User: Which surface of the target does this nanobody cover? The target is an anti-sigma factor antagonist from the Bacteroidota/Chlorobiota group.

Target: MMKHSGIKVFRIHNPRATSTIAPEFRTLLIDEINLHPNETIAIDFSKVDYIDSSFIGSLVAAYKEAMPKNVKIKLFGTQERVESTFESTKLYTLFEIYKNFTQLKSKLEE

Starting nanobody: EVQLVESGGGVVQPGGSLRLSCAASGSISGINPMAWYRQAPGKQRELVALIGADGRIKSADSVKGRFTISRVNAKDTVYLQMNSLRPEDTALYYCYMALVGDDDYDDYWGQGTLVTVSS

Predicted structure:
Amino acid sequence: MMKHSGIKVFRIHNPRATSTIAPEFRTLLIDEINLHPNETIAIDFSKVDYIDSSFIGSLVAAYKEAMPKNVKIKLFGTQERVESTFESTKLYTLFEIYKNFTQLKSKLEE
Amino acid sequence: EVQLVESGGGVVQPGGSLRLSCAASGSISGINPMAWYRQAPGKQRELVALIGADGRIKSADSVKGRFTISRVNAKDTVYLQMNSLRPEDTALYYCYMALVGDDDYDDYWGQGTLVTVSS
Repeated sequence: MMKHSGIKVFRIHNPRATSTIAPEFRTLLIDEINLHPNETIAIDFSKVDYIDSSFIGSLVAAYKEAMPKNVKIKLFGTQERVESTFESTKLYTLFEIYKNFTQLKSKLEE
Repeated sequence: EVQLVESGGGVVQPGGSLRLSCAASGSISGINPMAWYRQAPGKQRELVALIGADGRIKSADSVKGRFTISRVNAKDTVYLQMNSLRPEDTALYYCYMALVGDDDYDDYWGQGTLVTVSS
């Protein structure tokens, strides 16, 4: 099935997505974008309960790198506090954000 | 700096149509996400429709099938075609752009264009 190929899931294991992990996360994600153009990357926020401006900056940098490579970055599993931050920063204008991976996959099949 | 200029608002009867336009000008590089928001008196500003830099479209459930956002040839001009208008669509409609930089982005808002739907 075409919808299953090209999807890579990046799981964030640290409950706090902040400056302590942002640089390494940015490097790893951008490397993956450059190695796999035209593919979809899904980022799993299900274990994250806090995000700061440094990590948001890493997401924006990845968004900008992904655009010319036709890489789609999708977010899922956001908890209440993280979801509130995404709303107040309007990050949903840059990224599709889903409740869970099941919802994300169902939109790909539509 | 970026300036957003909306036009096309007005008074229309229920069931009528309007087309809103938003032109962005200033120091803009690349194609950026753009959207229409609206705010009725006493209510919070809400997303109506957005178009991503990659062309993805998302619309509020309340306007699906009636409102269509579009972009002109990968330019920073967007339209909102509003069909089958209802009194509850009466609001001040704002154009929005997320101007994306290297690792940040800035919010830009227009001044709004008023849409009134009444008999």

Expert: It covers a mostly helical face and adjoining loops, including target V60, Y63, M67 and the stretch from T89 to E96. Numbering runs sequentially along each chain, without an antibody scheme. Nothing here has been made or tested; all structures and binding effects are predictions.

User: Tell me whether R56→S leaves the nanobody binding better or worse.

Expert: Far worse, by prediction. In CDR2, R56 hydrogen-bonds to the backbone of target Y92 and T93 and rests against E96. Serine is probably too short to reach, and the complex can no longer be modelled reliably.

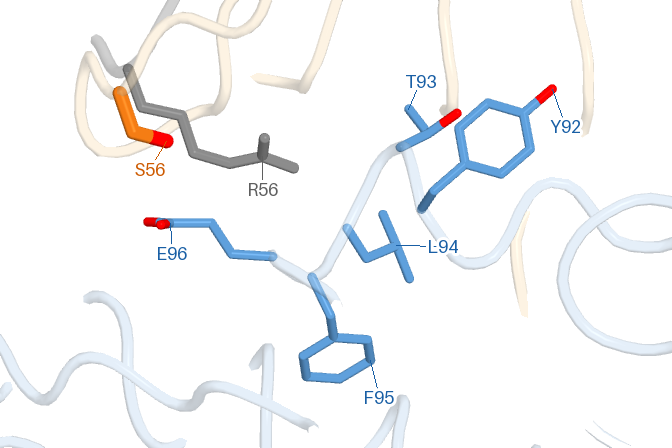
R56→S near target Y92, T93 and E96, with the old side chain gray, the new one orange and target residues blue. Each close-up shows one of several predicted models, with close polar atoms joined by dashes; the description keeps to bonds found in a majority of the models.

User: Suppose someone swaps in A53→V. Is that an upgrade?

Expert: No, a large predicted downgrade. A53, also in CDR2, sits against target M67, while the valine variant has no dependable binding pose. The branched side chain may need more room than there is.

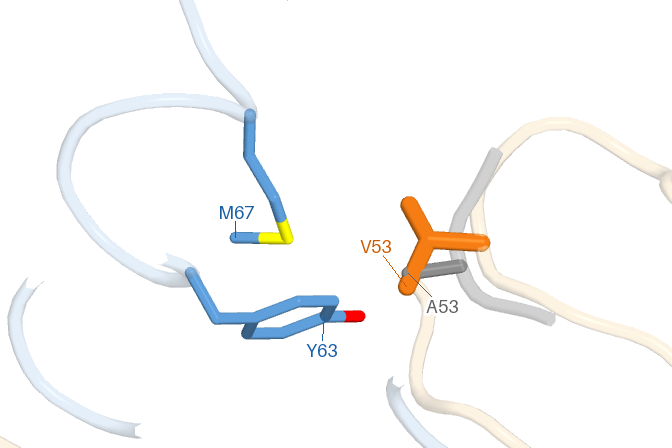
A53→V beside target Y63 and M67.

User: Up, down or flat: binding after A53→G?

Expert: Up, as modelled, so this becomes the parent for the next round. Glycine gives up the packing on target M67 and only grazes it and Y63. Losing the methyl may let the loop settle more comfortably against that helix.

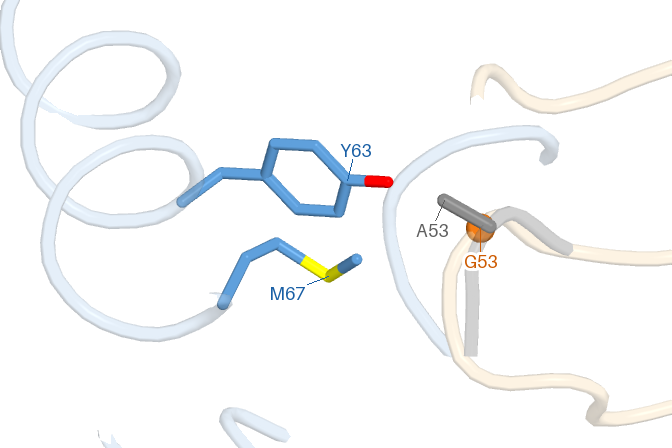
A53→G with target Y63 and M67.

User: I'm planning to introduce Y96→Q. What happens to binding?

Expert: Predicted binding decreases sharply. Y96, at the base of CDR3, lies against target K90, and with glutamine no convincing complex emerges. A broad ring probably supports lysine's hydrocarbon stem better than a flexible amide can.

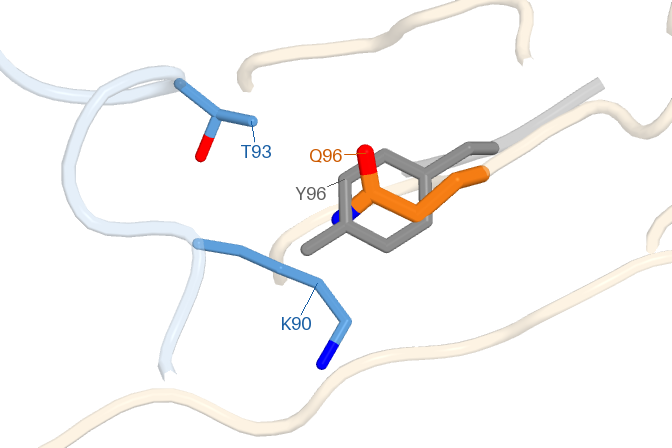
Y96→Q near target K90 and T93.

User: Is the parent better or worse with P33→Q?

Expert: Much worse, the predictions say. P33 in CDR1 nestles against target T93 and L94; glutamine leaves the nanobody's placement uncertain. Proline likely supplies both a compact nonpolar surface and a stiff backbone.

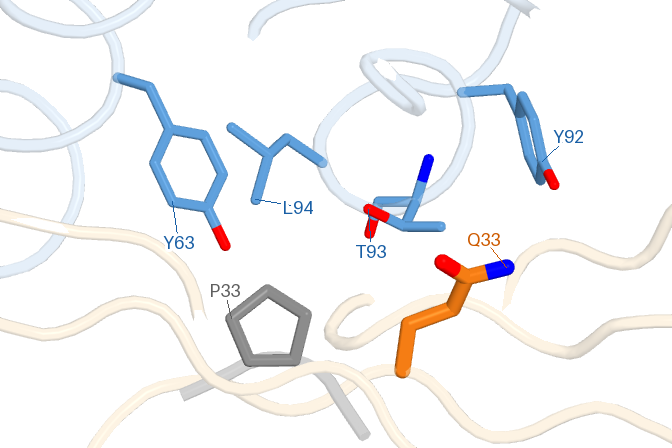
P33→Q among target Y63, T93 and L94.

User: Would G53→P be an upgrade?

Expert: No, a steep downgrade in expected binding. Glycine just brushes target Y63 and M67, and proline yields no trustworthy pose. Its ring adds bulk and restricts the backbone, either of which could upset this loop.

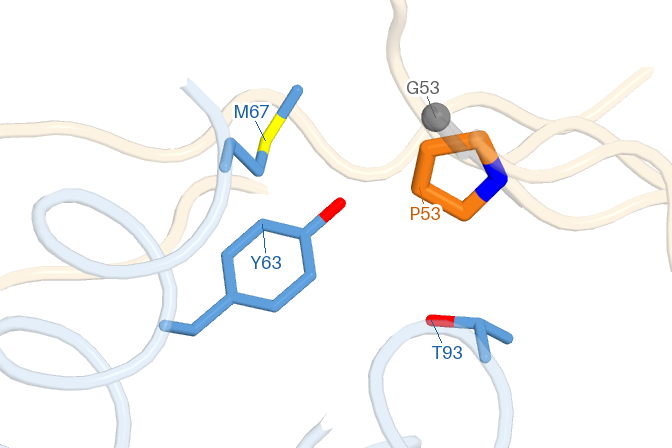
G53→P near target Y63, M67 and T93.

User: Up, down or flat after D107→E?

Expert: Predicted binding goes up, and the mutation joins A53→G in the parent. D107 in CDR3 has no lasting contact with the target, whereas glutamate forms a salt bridge with target K90. The extra methylene apparently brings the polar tip within reach.

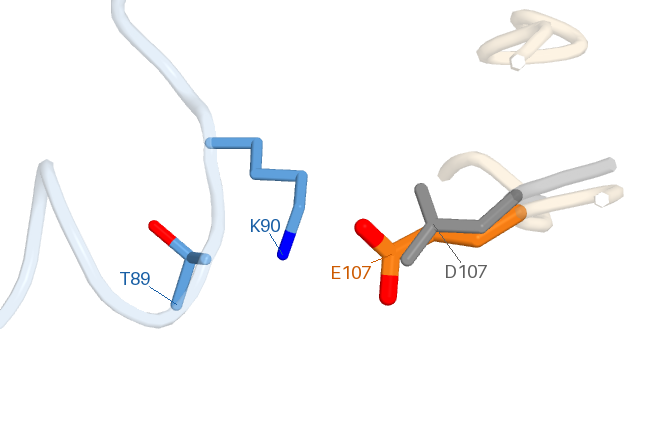
D107→E beside target T89 and K90.

User: What happens if I introduce G53→T?

Expert: Computed binding drops heavily. In the current parent, the G53 backbone hydrogen-bonds to target Y63, but the threonine variant finds no reliable placement. Threonine branches like valine, so crowding is again plausible.

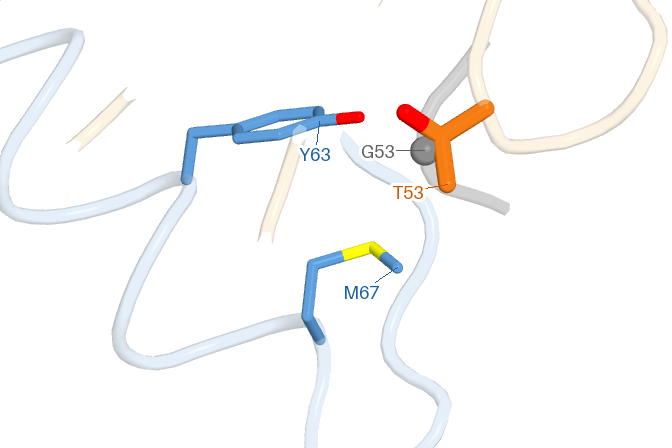
G53→T next to target Y63 and M67.

User: With A98→L, does the nanobody hold the target more or less tightly than the parent does?

Expert: Neither; predicted binding looks about equal, so alanine stays. A98 in CDR3 skims target T93 and L94, while leucine packs against L94. Nanobody V100 also gains contact with target K64, but nanobody Y105 loses target L91, so the changes may cancel.

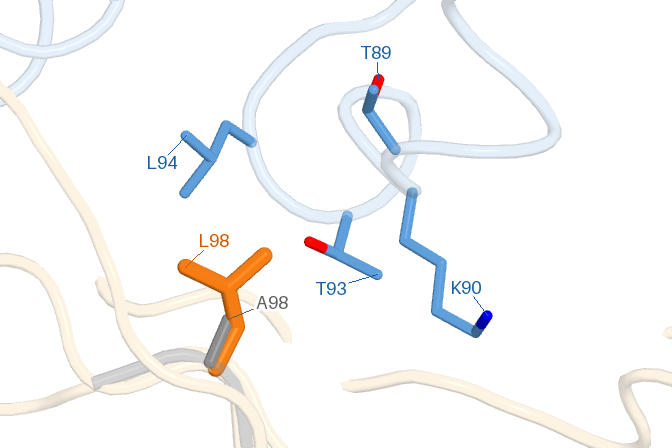
A98→L near target K90, T93 and L94.

User: Suppose E107→Q goes in. An upgrade?

Expert: Yes, a predicted upgrade, and the new parent. The salt bridge to target K90 gives way to a hydrogen bond with the backbone of target T89. Both longer residues improve on aspartate, suggesting that reach matters and negative charge is dispensable.

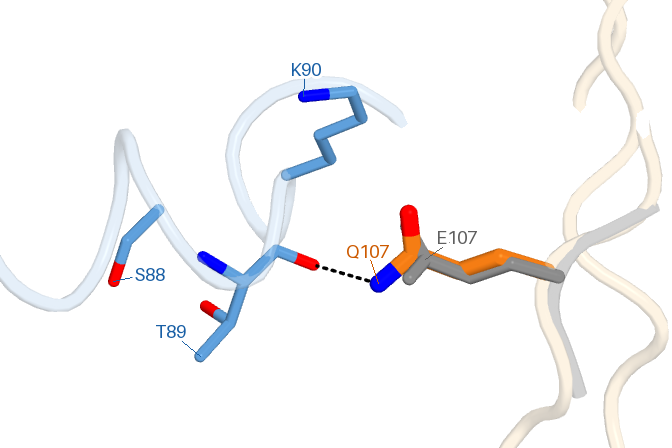
E107→Q with target S88, T89 and K90.

User: Up, down or flat with Y96→H?

Expert: Down, in the models. Tyrosine now presses on target K90 and T93, which histidine scarcely reaches. Nanobody Y105 gains a hydrogen bond to target T89 and nanobody Q107 leans on K90, but these apparently cannot make up for the smaller, more polar ring.

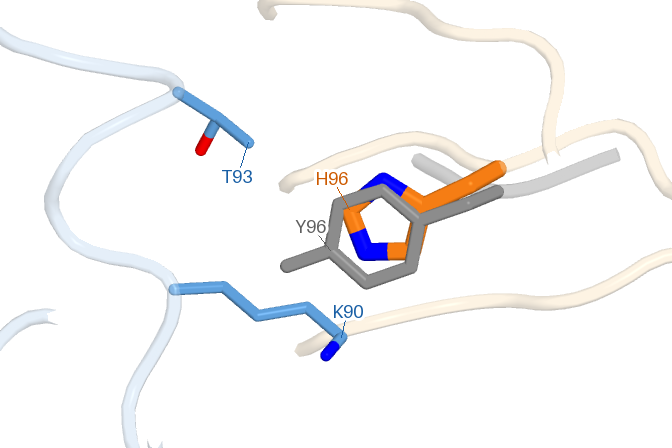
Y96→H beside target K90 and T93.

User: I'm considering I57→L. What does binding do?

Expert: It is expected to stay put, and the parent is unchanged. Neither residue at this CDR2 position keeps in contact with the target, which fits an uneventful exchange of similar side chains.

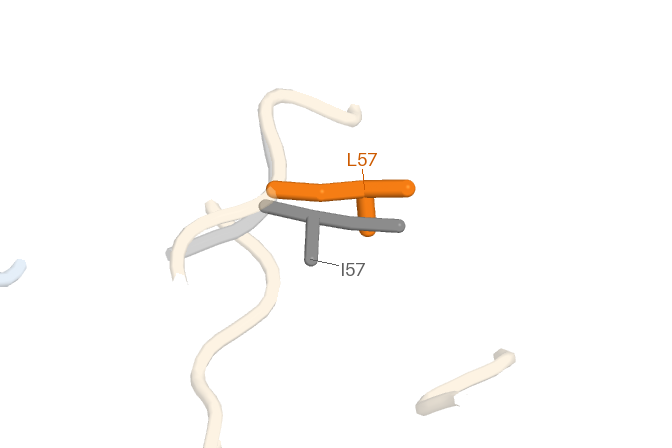
I57→L, with no target residue close enough to draw.

User: Tell me whether L50→F is better or worse than the parent.

Expert: Far worse in predicted binding. Both residues pack against target Y92 and T93, but with phenylalanine, nanobody D54 loses its salt bridge to target K72. The larger ring may displace CDR2, the loop that carries both positions.

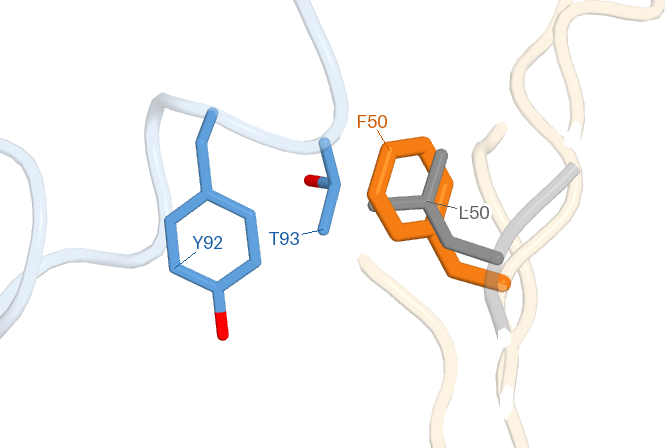
L50→F against target Y92 and T93.

User: Would swapping in A98→F be an upgrade?

Expert: No, more of a wash by prediction, so it is not kept. Phenylalanine reaches well beyond alanine, to target V60, K90, L91 and L94. However, nanobody Y105 shifts onto target I56, losing V60 and its hydrogen bond to the T89 backbone, and nanobody D103 leaves target G57. The ring seems to gain contacts at its neighbours' expense.

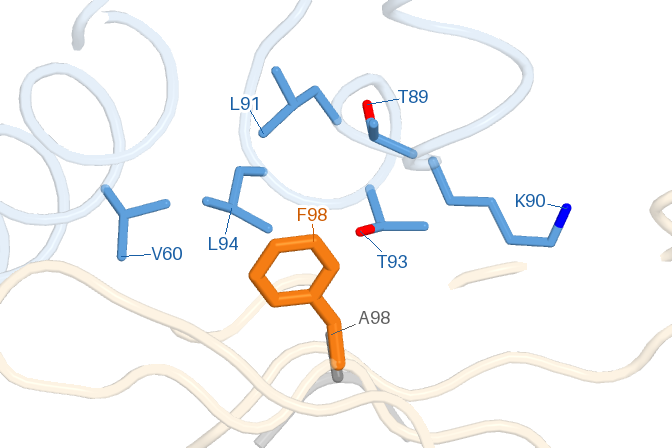
A98→F among target V60, K90, L91 and L94.

User: Binding after D103→E: up, down or flat?

Expert: Flat, as computed, and aspartate remains. At this CDR3 position, either acid forms a salt bridge with target R26 and touches G57. Arginine's flexibility may accommodate both lengths.

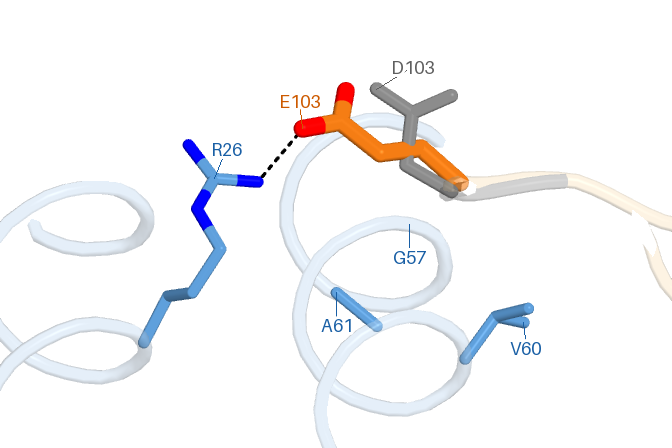
D103→E near target R26 and G57.

User: What happens if I put in G53→I?

Expert: Predicted binding falls a long way. Isoleucine presses against target Y63 and M67, replacing glycine's backbone hydrogen bond to Y63. Every side chain tried here fares worse than glycine, which suggests that close approach or backbone freedom outweighs added nonpolar contact.

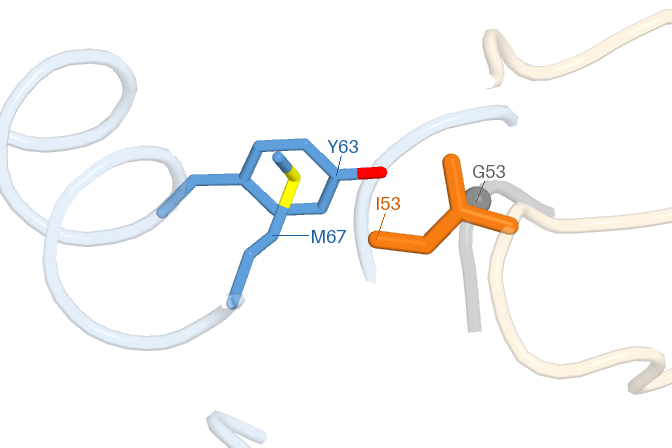
G53→I against target Y63 and M67.

User: Better or worse with Y105→L?

Expert: Worse, according to the prediction. Y105 in CDR3 covers target V60 and L91 and hydrogen-bonds to the T89 backbone. Leucine meets only target L94, probably because it lacks the length and hydroxyl to span that patch.

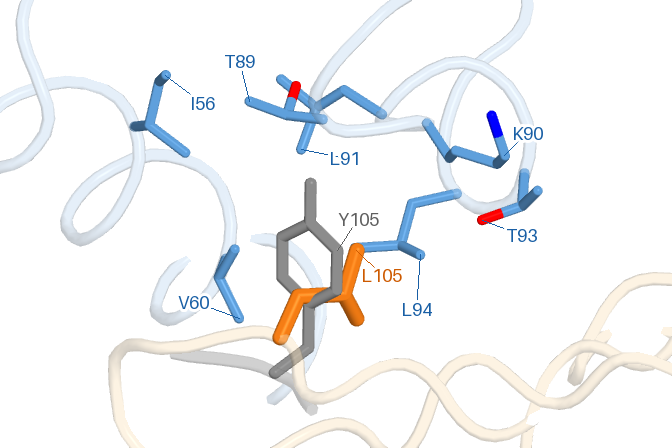
Y105→L near target V60, T89, L91 and L94.

User: Suppose we try L50→D. Is that an upgrade?

Expert: No, a major predicted downgrade. Leucine lies against target Y92 and T93, while aspartate gives no credible bound arrangement. It likely puts a charge where a nonpolar surface is needed.

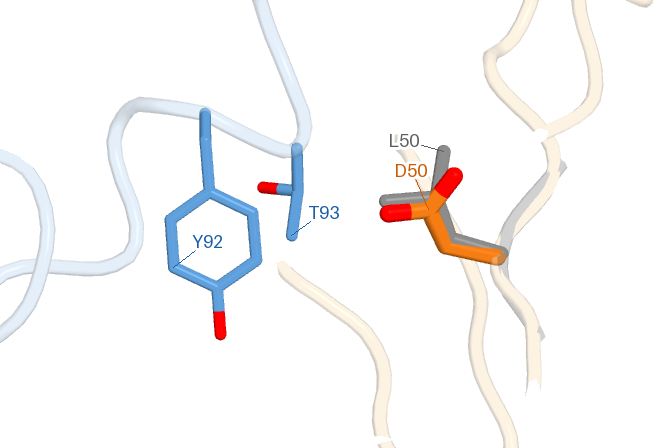
L50→D laid onto the parent's pose, beside target Y92 and T93.

User: Which design comes out best, and what does this target want?

Expert: The best is A53→G + D107→Q, with a confidently modelled interface and far better predicted binding than the start.

Final nanobody: EVQLVESGGGVVQPGGSLRLSCAASGSISGINPMAWYRQAPGKQRELVALIGGDGRIKSADSVKGRFTISRVNAKDTVYLQMNSLRPEDTALYYCYMALVGDDDYDQYWGQGTLVTVSS

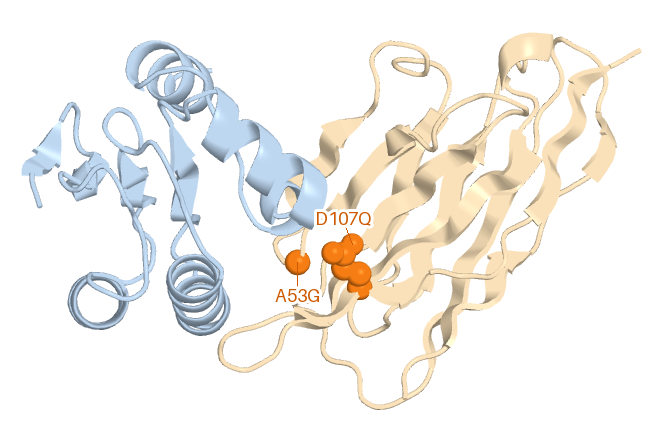
The final complex, with the target pale blue, the nanobody pale orange and side chains that differ from the start as orange spheres.

The predictions favor a close fit around target T89 to E96. On the nanobody, that means long R56 bonding to the target backbone, compact P33 on T93 and L94, and medium-sized, nonpolar L50 on Y92 and T93. They also favor tyrosine at 96 against target K90, and tyrosine at 105 and glutamine at 107 bonding to the T89 backbone. Beside target Y63, nanobody position 53 does best as glycine.

Nanobody D54, D102 and D103 pair with target K72, K64 and R26, and either acid serves at 103. Framework Y37 and W109 also meet target K90, though like D54 and D102 they are never varied.

Extra bulk at 98 brings no predicted gain. The changes to avoid are any side chain at 53, a large ring or an acid at 50, glutamine at 33, a short residue at 56, and smaller replacements for the tyrosines at 96 and 105.